# Changes to a minibinder against a thioesterase domain-containing protein

The target is a thioesterase domain-containing protein from Sphingomonadales.

Target sequence: MSEFPMALASGTFRLDAALDDRTRLSCRSEPRSGSEAHPIFAFVAALRGAGTSIETLCSLCGCSIADGPVLASCDIQYLAPMPVEQTYRVDARIAERIEKPSRRFGQAVHAFVEFSIGRGEDECARVRLHIIMPRSADHG

Starting binder sequence: QKGKLTIKLPGGFSIVLIDEDEEDPYEEYPNAVPLKPKKKYAALFFDKNGKQITEKPFYLEIQ

Here is the predicted structure of the unmutated complex.
């Protein structure tokens, strides 16, 4: 399991109309006129629907959540509408793991994690996260 | 200074995630936000012209 790309456990995300309604109100967005949820739900689905915790992700990369990982970027590719009142499958993989020098941490792991958000056979969105994980240089 | 992460949305809209709990967390990575279990981010929504639409932060929680 130390080879990359590394598949992660799948998860699910339920997108209720009520959740979308509350989100749109909070963001001062227009009310939904049809079935299509607010585009933020691709990101929300990736983070809330993931089958692998942030702690486990760090561990799989040889790092620890206690060392303070950060999210450096999030890029979303929109492929199809995400209707409300649907349950989405959330598939994920660690596409790349690269260790680099870091002025602050000595060494840091850069992980690129890719999510696919879909329903049935249709892929609705792809989310790519760039996560930076301090690598402990604790050698006693 | 707080970390800010911009997420682009369709139609030129964007969301900026802010970690309101960190004062000056990452000089080397100034646009990054912490990843912690059950972290809530304040999110601000912007239109295609860069005008903030959100009057109050919308909060997003991760696992």
């Amino acid at each position: 399991m130390s080879e990359f790309p590394m598949a992660l456990a799948s998860g699910t995300f339920r997108l209720d109309a009520a959740l979308d309604d509350r989100t749109r109100l909070s963001c001062r967005s227009e009310p939904r006129s049809g079935s299509e949820a607010h585009p933020i739900f691709a990101f929300v689905a990736a983070l809330r629907g993931a089958g692998t915790s942030i702690e486990t992700l760090c561990s799989l990369c040889g790092c620890s959540i206690a060392d303070g990982p950060v999210l450096a970027s999030c890029d979303i590719q929109y492929l199809a509408p995400m209707p409300v009142e649907q349950t989405y499958r959330v598939d994920a993989r660690i596409a790349e793991r690269i260790e680099k020098p870091s002025r602050r941490f000595g060494q840091a792991v850069h992980a690129f994690v890719e999510f696919s958000i879909g329903r049935g056979e249709d892929e609705c969105a792809r989310v790519r996260l760039h996560i930076i994980m301090p690598r402990s240089a604790d050698h006693g | 200074q707080k970390g800010k992460l911009t997420i682009k949305l369709p139609g030129g809209f964007s969301i900026v995630l802010i970690d309101e709990d960190e004062e000056d967390p990452y000089e080397e990575y100034p646009n990054a936000v912490p990843l912690k279990p059950k972290k809530k981010y304040a999110a601000l929504f912007f239109d295609k012209n860069g005008k903030q639409i959100t009057e109050k932060p919308f909060y997003l929680e991760i696992q």

All structures and outcomes here are computed rather than measured, so read every effect on binding as a prediction.

Step 1. Valine in place of Pro10, in the binder's first strand, leaves predicted binding about the same. Either side chain rests against target Pro39 and Tyr78, suggesting that another small nonpolar residue can do proline's job. Binder Leu9 also reaches target Ile40, but the starting design remains the parent sequence, on which the next change is made.

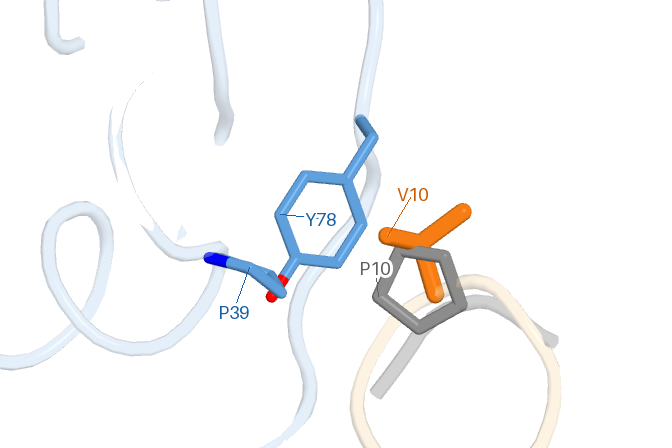
Valine (orange) in place of Pro10 (gray), with target Pro39 and Tyr78 (blue). Here and below, any dashes link polar atoms that lie close in one sampled model; the text counts only contacts that most of the models share.

Step 2. Valine in place of Glu28, in a binder loop, is expected to make little difference. Glutamate hydrogen-bonds to target Ser102 and the backbone of Arg103 and Arg104, whereas valine simply leans on Arg104. Those bonds may barely repay the cost of pulling a charged group out of water. Glu28 stays.

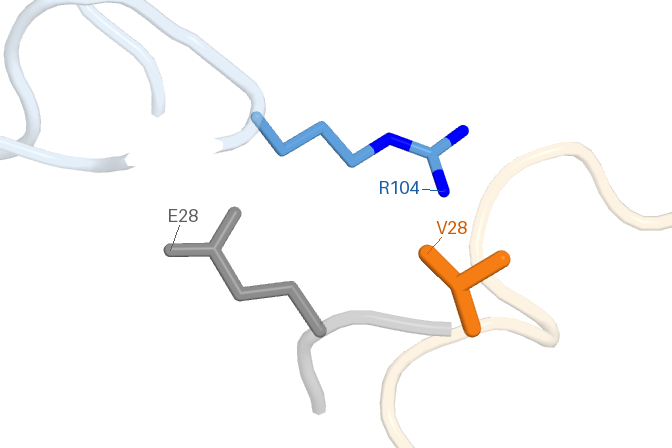
Valine in place of Glu28 beside target Arg104, with the old binder overlaid on the new pose.

Step 3. Phenylalanine in place of Ala32 makes a poorer predicted binder and is dropped. This loop position still touches target Val70 and Ala72 and now reaches Ile132, but binder Glu28 loses its packing against target Arg103, as does binder Leu35 against target Pro69. The ring may be too bulky to fit without shifting its neighbors.

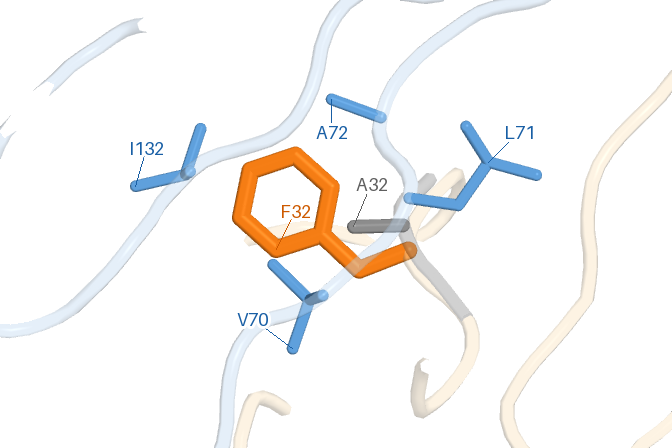
Phenylalanine in place of Ala32, with target Val70, Leu71, Ala72 and Ile132.

Step 4. Asparagine in place of Pro10 and glutamate in place of Leu35 are together expected to hurt greatly, and neither is kept. The variant cannot be placed reliably on the target. In the parent sequence, loop residue Leu35 nestles among target Ile54, Pro69, Val70 and Ile131. Burying a charge in that nonpolar patch is a plausible cause, although the two changes are not separated.

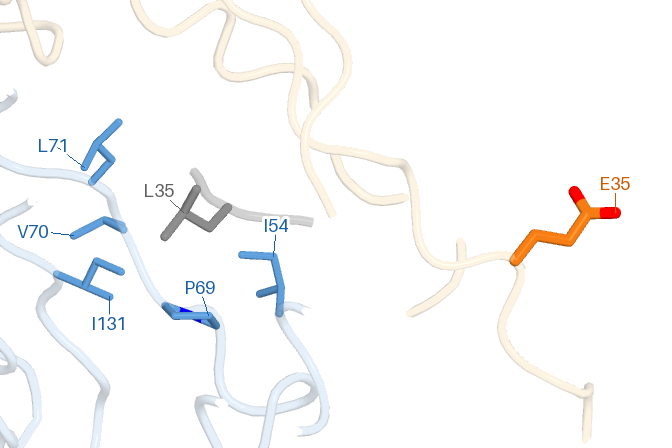
Glutamate in place of Leu35, overlaid on the earlier pose, with target Ile54, Pro69, Val70, Leu71 and Ile131.

Step 5. With arginine in place of Leu9, in the first strand, the design is a poorer predicted binder. Leucine only grazes target His38, Pro39, Ile40 and Tyr78. Arginine settles against Tyr78, while binder Pro10 loses its hold on both Pro39 and Tyr78, and binder Lys56 nears the similarly charged target Arg28. Either shift could be costly, and Leu9 stays.

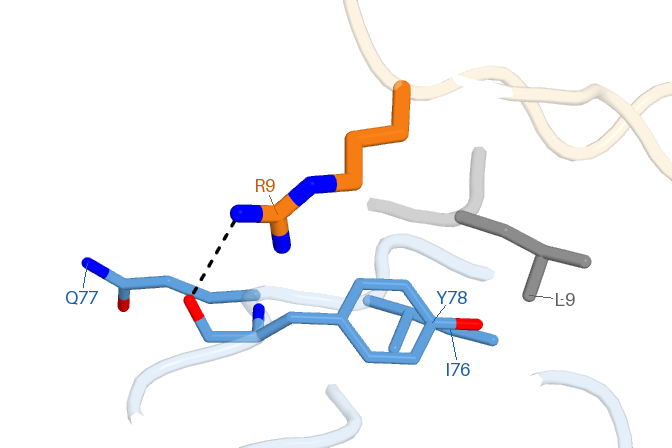
Arginine in place of Leu9 near target Ile76, Gln77 and Tyr78, with the old binder overlaid on the new pose.

Step 6. Tryptophan in place of Pro10 is predicted to be roughly neutral and is not adopted. It meets target Pro39 and Tyr78, just as proline and valine do, so extra bulk seems to buy little. Binder Leu9 picks up target Ile40, while binder Val33 stops packing against target Leu71.

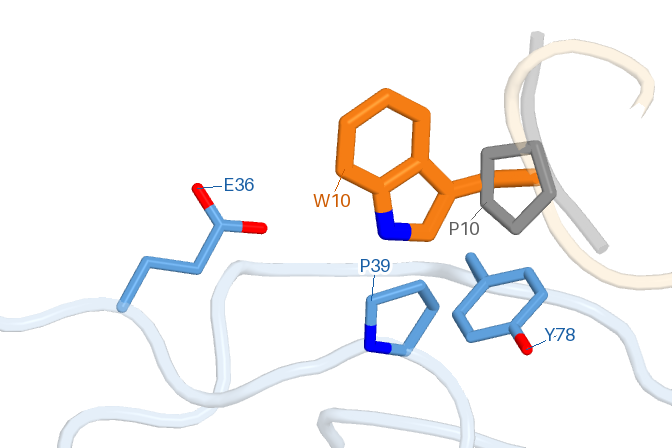
Tryptophan in place of Pro10, with target Glu36, Pro39 and Tyr78.

Step 7. Phenylalanine in place of Tyr29, with isoleucine in place of Gln63, gives a comparable predicted binder. Either ring at loop position 29 lies against target Ile132. At the binder's tail, isoleucine gives up glutamine's hydrogen bond to the backbone of target Ala50 and only brushes Arg48 and Ile54. The parent sequence stands.

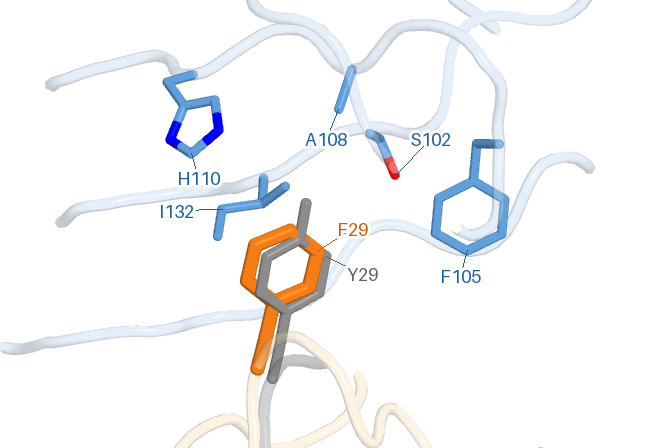
Phenylalanine in place of Tyr29, with target Ser102, Phe105, Ala108, His110 and Ile132.

Step 8. On its own, phenylalanine in place of Tyr29 is expected neither to help nor to hurt. The ring keeps target Ile132 and adds His110, while packing elsewhere is both gained and lost. Tyrosine's hydroxyl appears dispensable, but removing it offers no advantage, so Tyr29 remains.

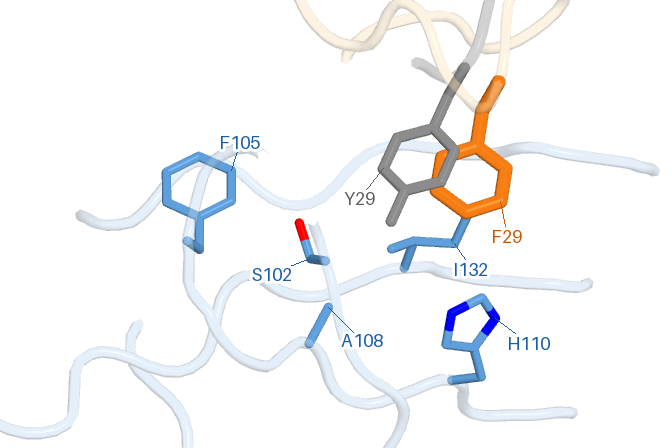
Phenylalanine in place of Tyr29, near target Phe105, His110 and Ile132.

Step 9. Serine in place of Ala32 yields a better predicted binder and enters the parent sequence. Both residues touch target Val70 and Ala72, so the contacts do not explain the gain. Taken with the phenylalanine result, this suggests that the position suits a small side chain and has room for a hydroxyl.

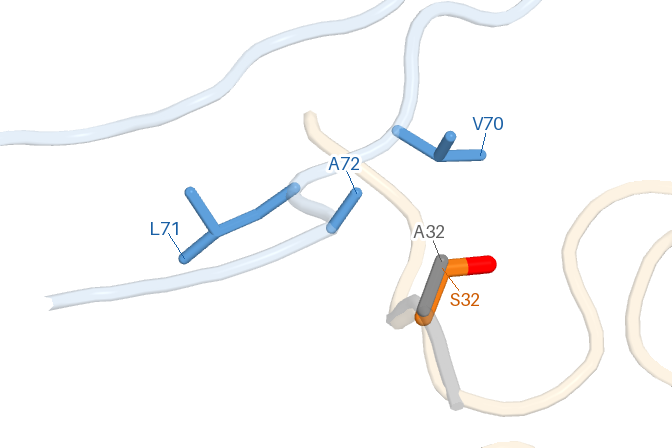
Serine in place of Ala32, with target Val70, Leu71 and Ala72.

Step 10. Asparagine in place of Gln63 hardly alters predicted binding and is set aside. In the current parent sequence, glutamine rests on target Ser53 and Ile54; the shorter amide only skims that area. The binder's last side chain probably contributes little.

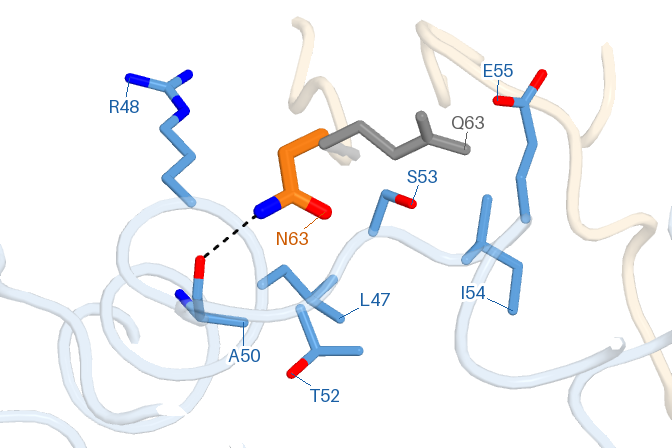
Asparagine in place of Gln63, near target Leu47, Arg48, Ser53 and Ile54.

Step 11. Proline in place of Glu61, in the binder's terminal loop, is expected to help and is carried forward. Glutamate scarcely reaches target Leu47 and Arg48. Proline fits against target Leu19, Phe41 and Val44, and its backbone hydrogen-bonds to Arg48. Its nonpolar ring may both cover this hydrophobic patch and stiffen the loop, outweighing packing lost at binder Phe45 and Glu55.

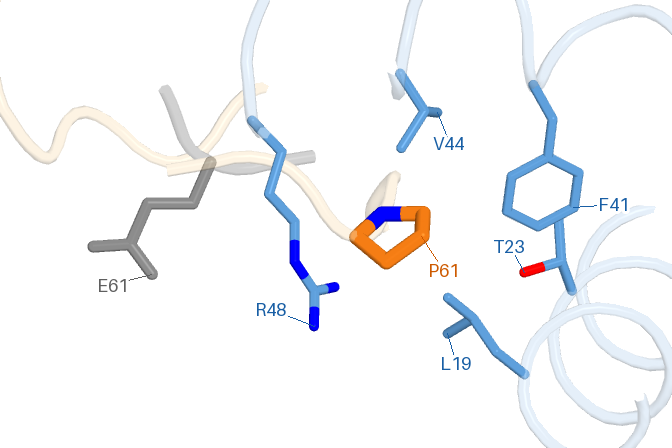
Proline in place of Glu61 near target Leu19, Phe41, Val44 and Arg48, with the old binder overlaid on the new pose.

Step 12. Methionine in place of Leu9 is expected to hurt, so leucine is retained. Methionine keeps leucine's contact with target Ile40 and adds Pro39, but binder Pro61 pulls away from target Leu19 and Val44, and binder Ile62 also loses Val44. As with arginine, a longer side chain here may disturb packing elsewhere.

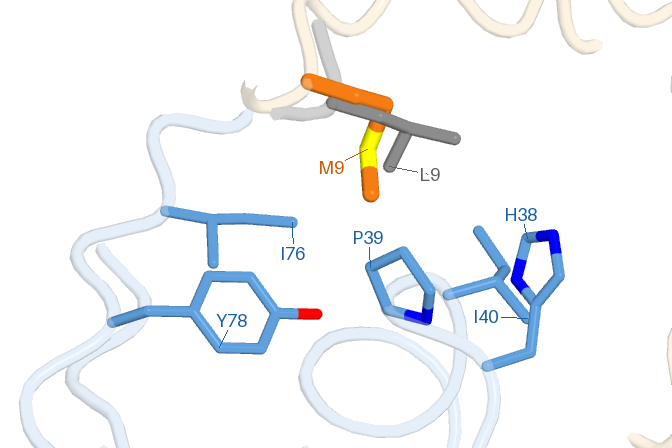
Methionine in place of Leu9, near target Pro39, Ile40 and Tyr78.

Step 13. Valine in place of Leu5 and histidine in place of Phe45 produce a better predicted binder, and both join the parent sequence. Valine, whose branched shape suits a strand, keeps target Leu71 and Ser73 and adds Ala72, which binder Ser32 releases. In the third strand, phenylalanine touches target Cys27 and Ser29; histidine keeps Cys27 and hydrogen-bonds to its backbone. Either change, or both, could account for the gain.

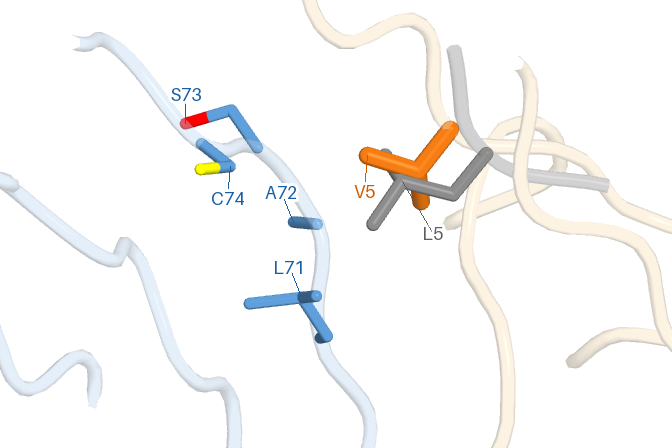
Valine in place of Leu5, with target Leu71, Ala72, Ser73 and Cys74.

Step 14. Aspartate in place of Pro10, paired with isoleucine in place of Phe58, leaves predicted binding roughly level, and neither is kept. Aspartate hydrogen-bonds to the backbone of target Tyr78, and binder Lys8 pairs backbone to backbone with target Cys74 and Ile76, but the strand loses packing on target Pro39 and Ile40. Loop position 58 keeps target Cys27 and trades Ser26 for Thr23 and Ile40. Gains and losses may cancel.

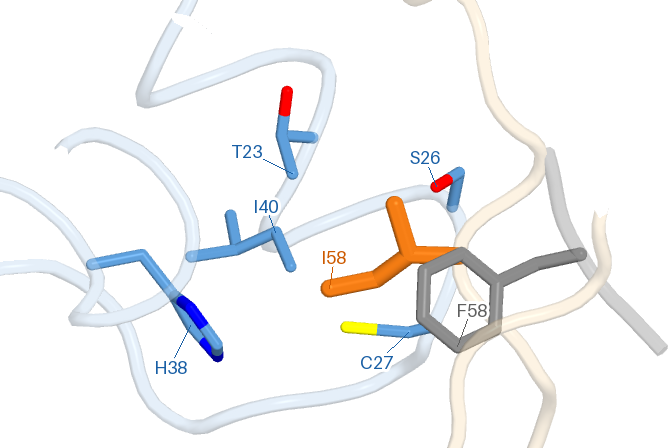
Isoleucine in place of Phe58, near target Thr23, Ser26, Cys27 and Ile40.

Step 15. Tryptophan in place of Ile62, near the binder's end, makes a poorer predicted binder and is discarded. Isoleucine sits against Phe43, Val44 and Leu47 on a target helix; tryptophan exchanges Val44 for Arg48. The broad ring probably fits this surface less snugly than a compact aliphatic group.

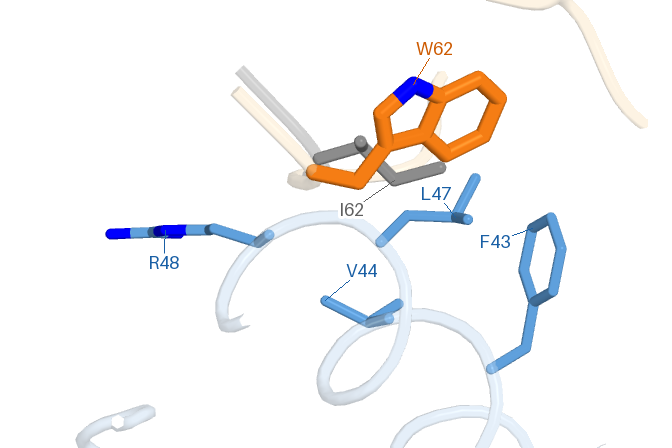
Tryptophan in place of Ile62, with target Phe43, Val44, Leu47 and Arg48.

Step 16. Serine in place of Lys2 and aspartate in place of Tyr26, both in loops, are expected to have little net effect. Position 2 has no lasting target contact either way. Tyrosine lies against target Val70, Phe105 and Pro134 and hydrogen-bonds to the backbone of Asp67 and Gly68. Aspartate instead forms a salt bridge with target Arg104, while binder Tyr29 gains target Ser102 and Phe105, perhaps compensating. The parent sequence is unchanged.

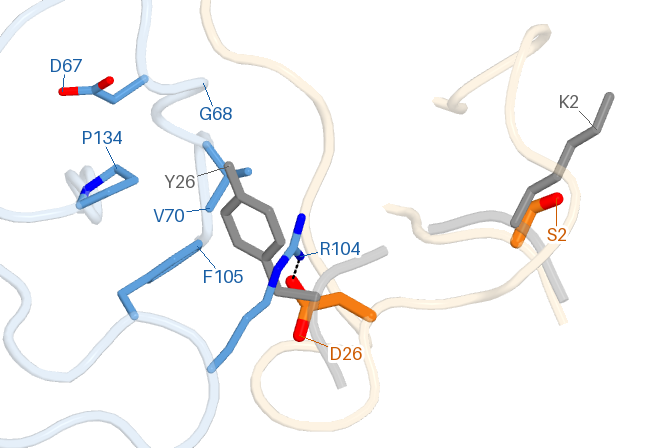
Aspartate in place of Tyr26 and serine in place of Lys2, with target Val70, Arg104, Phe105 and Pro134.

The best design overall carries Val5, Ser32, His45 and Pro61, and is a far better predicted binder than the starting design.

Final sequence: QKGKVTIKLPGGFSIVLIDEDEEDPYEEYPNSVPLKPKKKYAALHFDKNGKQITEKPFYLPIQ

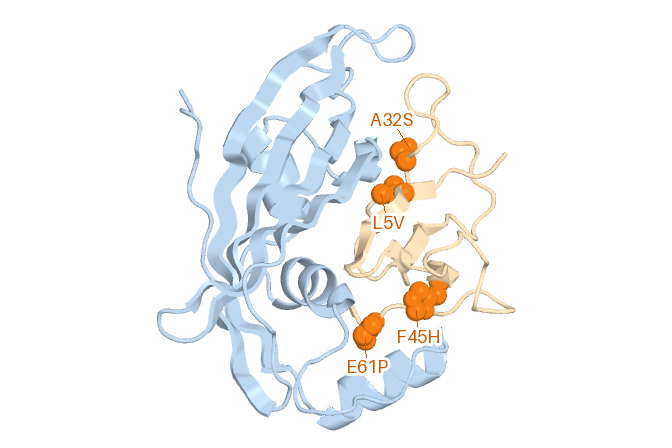
The final complex, with the target pale blue, the binder pale orange and the changed side chains as orange spheres.

For this target, the predictions favor well-fitted nonpolar side chains supported by hydrogen bonds to the backbone. Binder Val5 and Ile7 cover the target strand from Leu71 to Ile76. Binder Val33 and Leu35 pair with the backbone of target Leu71 and Pro69, with Leu35 filling a hydrophobic patch. Binder Leu60, Pro61 and Ile62 cover the target's helical face around Phe43 and Val44. A small serine is favored at binder position 32, as is a hydrogen-bonding histidine at 45 in combination with Val5.

Binder positions 10, 28, 29 and 63 appear more forgiving. The predictions argue against large rings at 32 and 62, longer side chains than leucine at 9, and probably a charge at 35. They also caution against gaining one contact at the expense of packing elsewhere.